Mutating a minibinder against an MPN domain protein

The binder covered an exposed strand, a neighbouring helix and nearby loops on its target, an MPN domain-containing protein from Euryarchaeota. This surface mixed hydrophobic patches with charged side chains.

Target sequence: MKRVTAIARKTLRMILEASRDMYPREFGAILRAEEGTITELILVPGTVSGKRHAIFQLHTLPADFSVVGTVHSHPSGVYEPSDEDRALFNKFGGIHLITGYPYTEDSWAAWTNKGERTSLKVVT

Starting minibinder, 87 residues: QLNARGAERVSVRARRYRDPRSPDGFGAVLIARLEPDDPDATEEELGAVGVRPLSADTLRISLFLRELVGLLDPDVMRAFNARYFDR

Modelled complex:
């Protein structure tokens, strides 16, 4: 498994714009990386509905899709994980991002699969 | 001179996978990537099923998925899979 240390600024902007477009609903996606940098989003039909549907859909993807984690948005503006989020992160593994309203480049955080805050370098 | 919002496009491509729960035995996911602006690049050259400019007024993930909702119909998905995965 490749170690994820960074996210492309372009990818982060796409996530923030998608989060903003979905407001007041949650945006959710699965993350793919290239050489340790998150660069792509996997969009599945269920990931644009409520939290429970997004979680359900995340367990249906084949393991060989080279996924590194998840992202979802919090319309509340709190970008810390809930207990439900922590359970998902632990089950899914990898790295996880939460964006919070107002979805600026300062309104997000990364979390380990154990629900602990971590950091990602934003790269161009 | 940076004009990142007007100069960049979101491409979406489809990736098929075997899904025994599906009537057709297949499913698909959509993979979104932000591309540098290239007004000459076609959807086919990008391997994409859709391309949209990144802007506050044009990137509508939920609306984009609604345009593709017809692709979730089994008959439409069968045609989609044949067009984009078996070509």
């Amino acid at each position: 498994m490749k170690r994820v240390t960074a996210i492309a600024r372009k990818t982060l902007r796409m996530i923030l714009e998608a989060s903003r477009d979905m407001y007041p609903r949650e945006f959710g996606a699965i993350l793919r990386a290239e050489e340790g940098t998150i660069t792509e989003l996997i969009l599945v039909p269920g990931t644009v509905s409520g939290k429970r549907h997004a979680i359900f859909q995340l367990h249906t993807l084949p393991a060989d899709f080279s996924v590194v984690g998840t992202v979802h948005s919090h319309p509340s503006g709190v970008y810390e994980p809930s207990d439900e989020d922590r359970a998902l992160f632990n089950k899914f593994g990898g790295i996880h991002l939460i964006t919070g309203y107002p979805y600026t480049e300062d309104s997000w955080a990364a979390w380990t699969n154990k629900g602990e805050r971590t950091s990602l370098k934003v790269v161009t | 001179q940076l004009n990142a919002r007007g100069a960049e496009r979101v491409s979406v491509r489809a990736r098929r996978y075997r899904d025994p729960r599906s009537p057709d035995g297949f499913g698909a996911v959509l993979i979104a990537r932000l591309e540098p602006d290239d007004p000459d690049a076609t959807e086919e050259e990008l391997g994409a099923v859709g391309v949209r400019p990144l802007s506050a007024d044009t990137l509508r993930i939920s609306l984009f998925l609604r345009e593709l909702v017809g692709l979730l119909d089994p008959d439409v998905m069968r045609a989609f899979n044949a067009r984009y995965f078996d070509r």

Every structure and outcome here came from a prediction model, so each is a plausible estimate and none is a measurement.

Initially, binder Leu30 and Ala32 formed backbone hydrogen bonds with target Leu43 and Leu41, pairing strand with strand. Binder Arg33 made salt bridges to target Glu34 and Glu40. Each mutant was made from the best design so far, the current lead, and compared with it.

Tyr17Glu/Leu34Gln ranked far worse than the starting design. Binder Tyr17 had rested against target Leu61, Pro62 and Phe65, and binder Leu34 against target Lys10. The mutant could not be placed reliably. A charge facing a hydrophobic patch was a plausible cause, but neither mutation was tested alone.

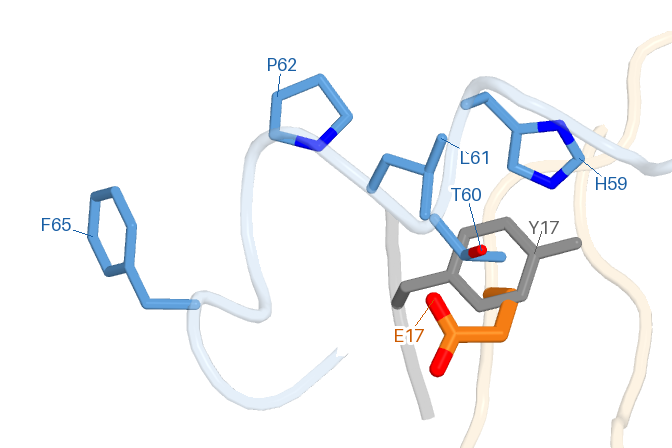
Tyr17Glu, with the old side chain in gray, the new one in orange and target residues, including Leu61, Pro62 and Phe65, in blue. Dashes in these pictures mark polar contacts in a single prediction; some don't hold up in repeat predictions, and the text doesn't count them.

Tyr17Ala/Ile61Thr was predicted to be very harmful. Alanine removed the aromatic ring, while threonine replaced an isoleucine that had touched target Ala18 and hydrogen-bonded through its backbone to target Asp21. No dependable pose emerged, perhaps because two sites lost hydrophobic bulk together.

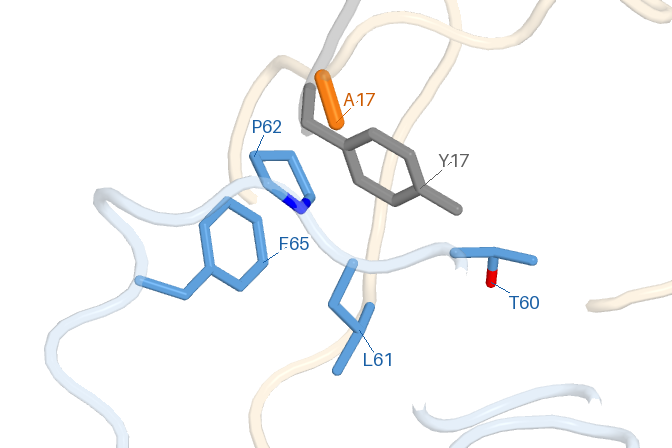
Tyr17Ala, laid onto the earlier pose beside target Leu61, Pro62 and Phe65.

With Leu65Arg, computed binding went up sharply, and this mutant became the current lead. Leucine, on the binder's second helix, had touched target Val48. In a shifted pose, arginine lay along target Met14 and Glu17 and formed a salt bridge with the latter. Its long, positively tipped chain seemed to suit this partly oily, partly acidic patch. Binder Leu30 and Leu68 also gained contacts with target Pro45 and Met14, respectively, while binder Tyr17 traded target Leu61 for Thr60.

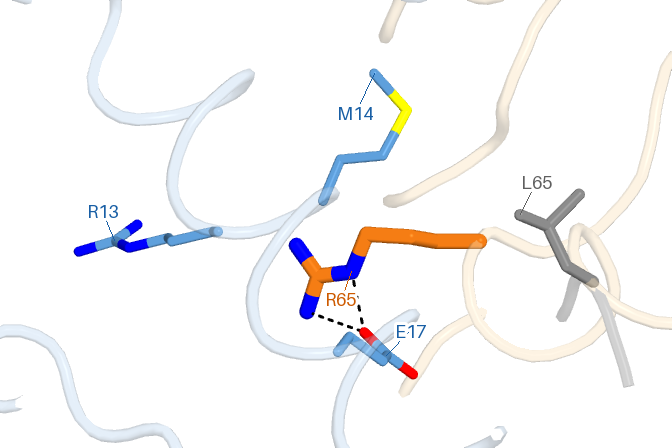
Leu65Arg near target Arg13, Met14 and Glu17, with the old binder laid onto the new pose.

The predicted effect of Leu34Tyr/Val69Leu was negative. Tyrosine kept the binder strand's contact with target Lys10. On the second helix, binder Val69 had nestled among target Ala18, Asp21 and Met22, whereas leucine reached only Met22. The larger side chain may have fitted poorly, although the tyrosine could also have contributed.

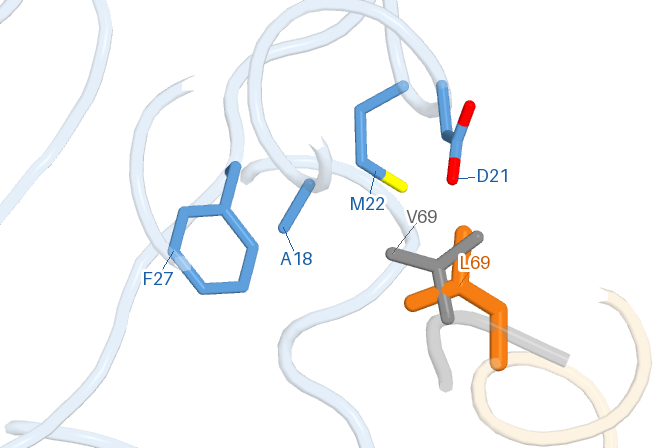
Val69Leu beside target Ala18, Asp21, Met22 and Phe27.

Ala32Met/Arg65Leu was less likely to bind, by the model. Methionine preserved the backbone bond to target Leu41 and added packing against target Leu41 and Leu43. The pose shifted, and binder position 65 left target Met14 and Glu17 for Leu43. Either crowding at the paired strands or the loss of arginine could have outweighed the added packing.

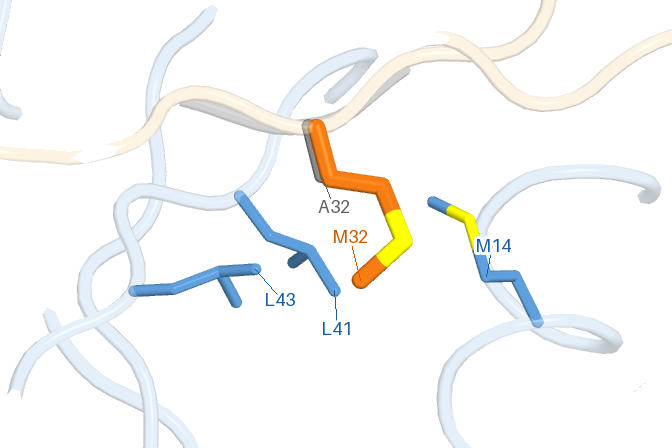
Ala32Met among target Met14, Leu41 and Leu43.

Tyr17Arg sent computed binding steeply down. In the current lead, this tyrosine on the binder's first strand lay against target Thr60; with arginine, the model found no convincing arrangement. This single mutation suggested that a flexible, charged chain was a poor substitute for the ring.

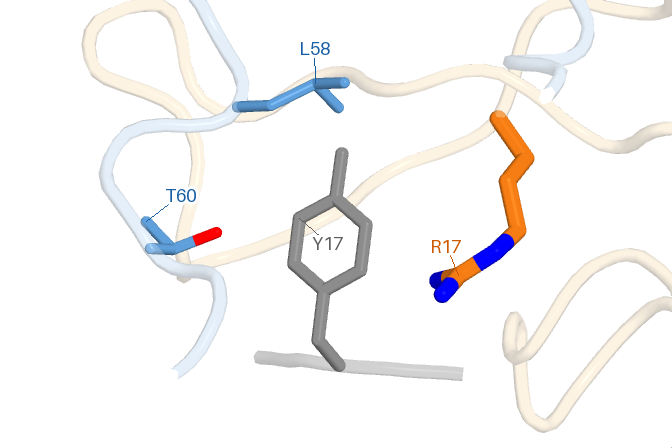
Tyr17Arg, laid onto the earlier pose near target Leu58 and Thr60.

Ala32Gly had a strongly negative predicted effect. Alanine had made the backbone bond to target Leu41, and the mutant's position was too uncertain to assign contacts. Glycine can form the same bond, but its flexibility probably destabilized the strand that presented it.

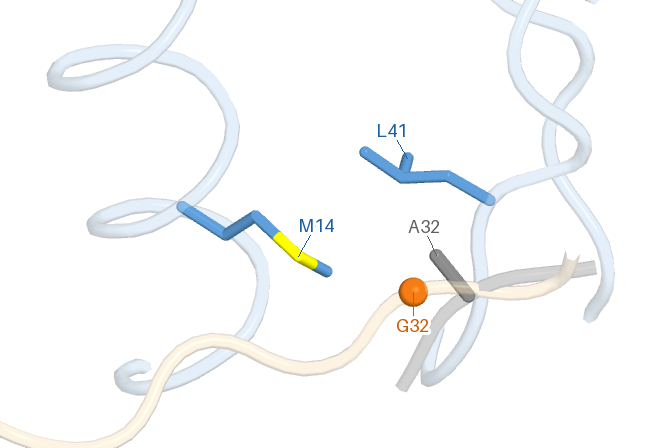
Ala32Gly next to target Met14 and Leu41.

Val29Ile/Gly50Asp ranked better, and both mutations were carried forward. Isoleucine, on the binder's pairing strand, touched target Leu61 as valine had, while position 50 on the third strand made no lasting target contact in either form. Elsewhere, binder Asp37 gained a salt bridge to target Lys10, and binder Tyr17 lost its contact with target Thr60. These changes did not reveal which mutation helped.

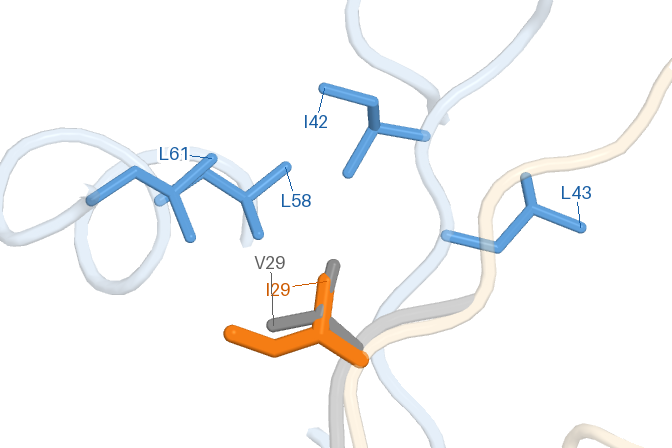
Val29Ile with target Ile42, Leu43, Leu58 and Leu61.

For Asp40Asn/Arg65Ala, the prediction was a large drop in binding. Binder loop position 40 had no stable target contact before or after. Alanine at 65 still touched target Glu17 but lost the salt bridge and the packing against target Met14. The pose moved, taking binder Ala28 and Leu30 off target Pro45. Alanine may have been too short to hold the helix in place.

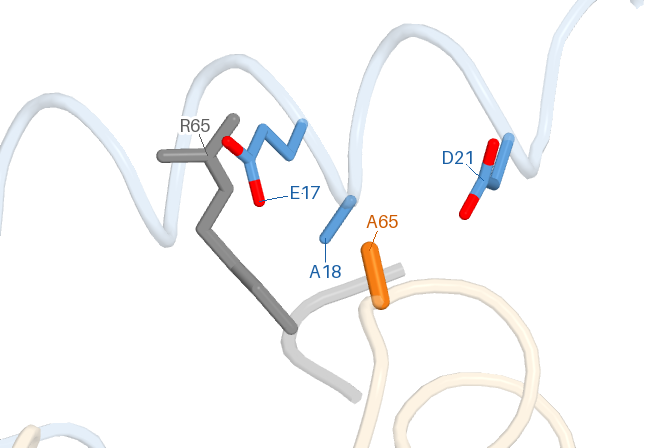
Arg65Ala near target Glu17, Ala18 and Asp21, with the old binder laid onto the new pose.

Gly70Arg/Asn81Phe was predicted to be helpful and became the current lead. Neither position, on the binder's second and third helices, consistently touched the target before or after, although binder Arg66 gained a backbone hydrogen bond to target Glu17. Replacing glycine may have steadied the helix, but direct contacts at the mutated sites did not explain the gain.

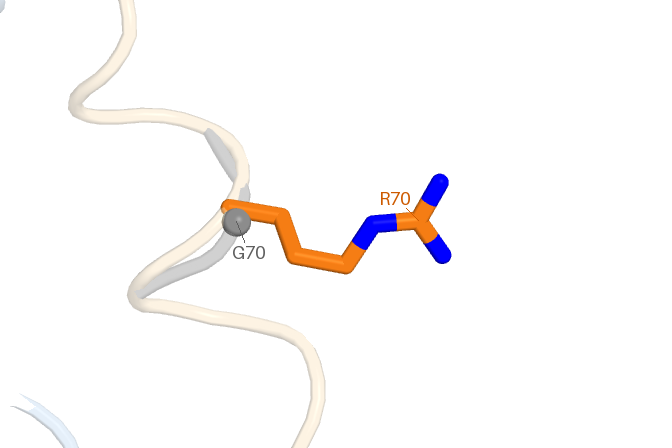
Gly70Arg, with no target residue close enough to be drawn.

By the model, Arg65Asn/Arg66Lys was much less likely to bind. Both arginines had engaged target Glu17, and the mutant yielded no trustworthy pose. Lysine kept the charge at 66, so the short, polar asparagine was the likelier cause, though the pair was not separated.

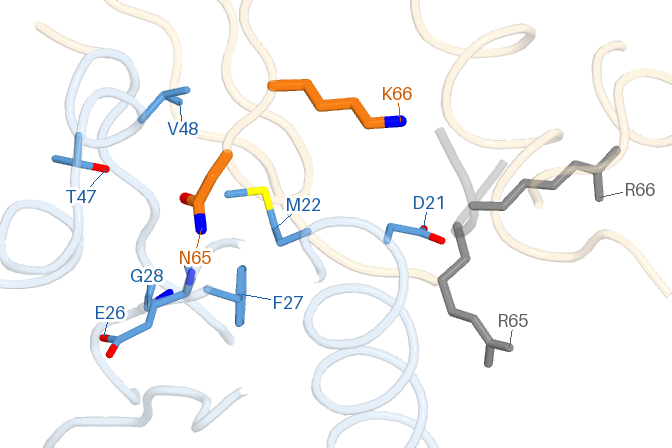
Arg65Asn/Arg66Lys, laid onto the earlier pose with target residues including Asp21, Met22 and Phe27.

Glu8Asp/Ala41Glu was predicted to be harmless but offered no gain, so the current lead stayed. Either acid at binder position 8 only grazed target Lys10, and neither residue at binder position 41 had a regular target partner. Both sat in loops, apparently peripheral enough to tolerate these changes.

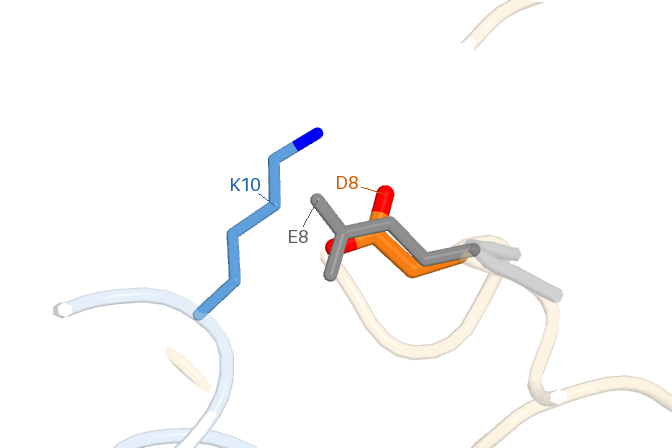
Glu8Asp near target Lys10.

Pro74Val ranked far below the current lead. The proline, in the binder's third helix, had sat against target Gly46, and the valine mutant could not be positioned with confidence. Proline's rigid ring may have both shaped the binder's backbone and fitted closely against this target loop.

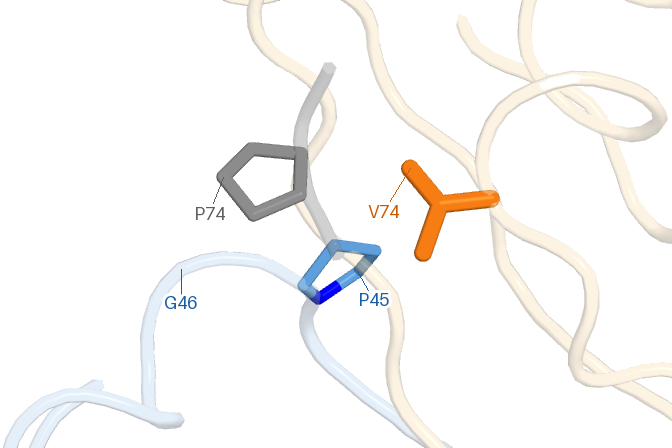
Pro74Val, laid onto the earlier pose beside target Pro45 and Gly46.

Ile29Val/Arg65Leu left computed binding about unchanged and was not kept. Valine still touched target Leu61, and this time leucine stayed on target Met14 and Glu17, without the salt bridge. Binder Glu8 and Arg13 gained salt bridges to target Arg13 and Glu40, respectively, perhaps compensating. Arginine at 65 thus appeared dispensable in this background, a reminder that a mutation's value can depend on the rest of the sequence.

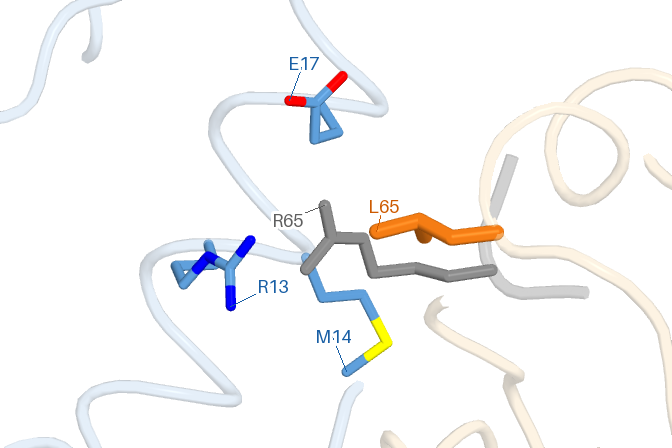
Arg65Leu alongside target Arg13, Met14 and Glu17.

Leu30Thr was predicted to be severely harmful. Besides its backbone bond to target Leu43, the leucine had pressed against target Leu43 and Pro45. No reliable complex was obtained with threonine. Since threonine generally suits strands, the loss of hydrophobic reach seemed the better explanation.

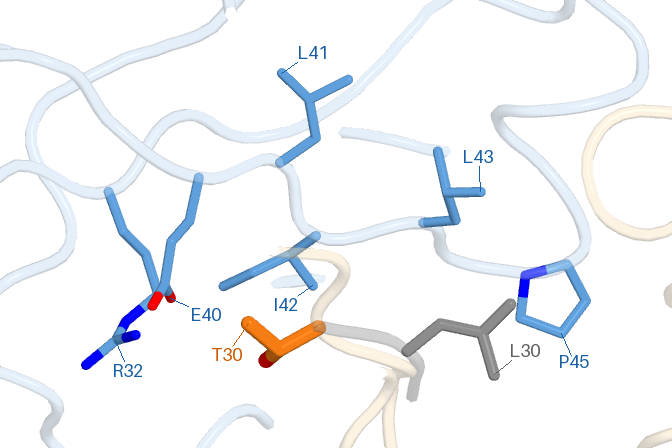
Leu30Thr with target residues including Leu41, Ile42, Leu43 and Pro45.

Computed binding fell greatly with Tyr17Leu/Ala32Val. Binder position 17 merely exchanged a glancing contact with target Val44 for one with Leu61. Valine at 32 touched target Ile42 but lacked the backbone bond to target Leu41, and binder Arg33 lost its salt bridge to target Glu34. The branched side chain may have disturbed strand pairing, though losing tyrosine could also have mattered.

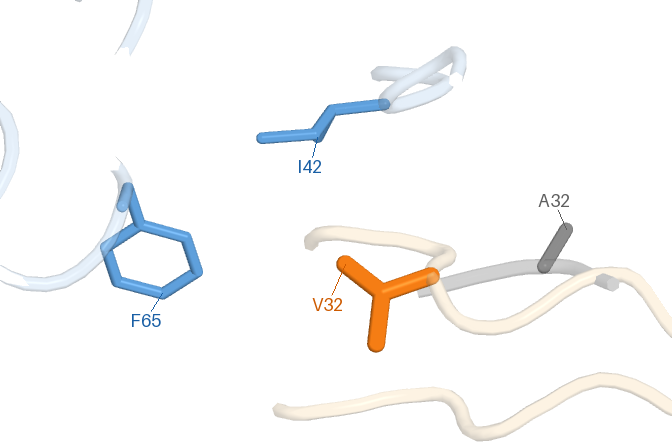
Ala32Val near target Ile42 and Phe65, with the old binder laid onto the new pose.

The best design was Val29Ile/Gly50Asp/Leu65Arg/Gly70Arg/Asn81Phe, which ranked far better than the start in predicted binding.

Final sequence: QLNARGAERVSVRARRYRDPRSPDGFGAILIARLEPDDPDATEEELGAVDVRPLSADTLRISLFRRELVRLLDPDVMRAFFARYFDR

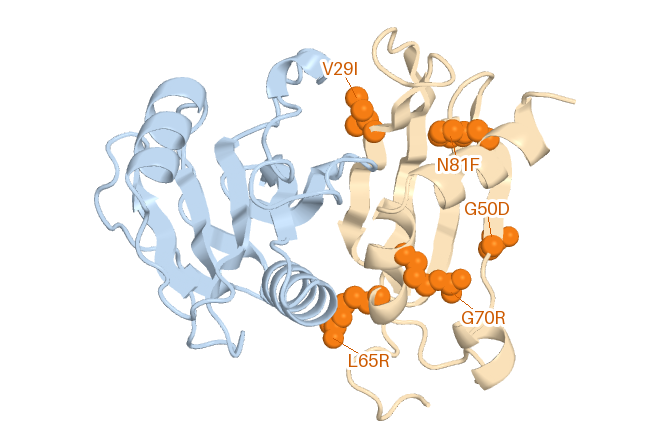
The final complex, with the target in pale blue, the binder in pale orange and side chains that differ from the start as orange spheres.

The predictions favored a binder strand paired with target Leu41 and Leu43. It carried valine or isoleucine at 29, leucine at 30, a small alanine at 32, and arginine at 33 facing target Glu34 and Glu40. Beside it, binder Leu68, Val69 and Leu72 covered a largely hydrophobic surface including target Met14, Met22, Phe27 and Leu43, while binder Pro74 and Met77 met the target loop at Gly46 and Pro45. Binder position 65 did best with a side chain long enough to lie across target Met14 and Glu17: arginine or, in one later background, leucine.

The predictions also favored keeping binder Tyr17, although its faint final contact did not explain why. Single mutations argued against arginine at 17, threonine at 30, glycine at 32 and valine at 74. Paired mutations argued, less decisively, against larger residues at 32 or 69, more polar ones at 34 and short ones at 65.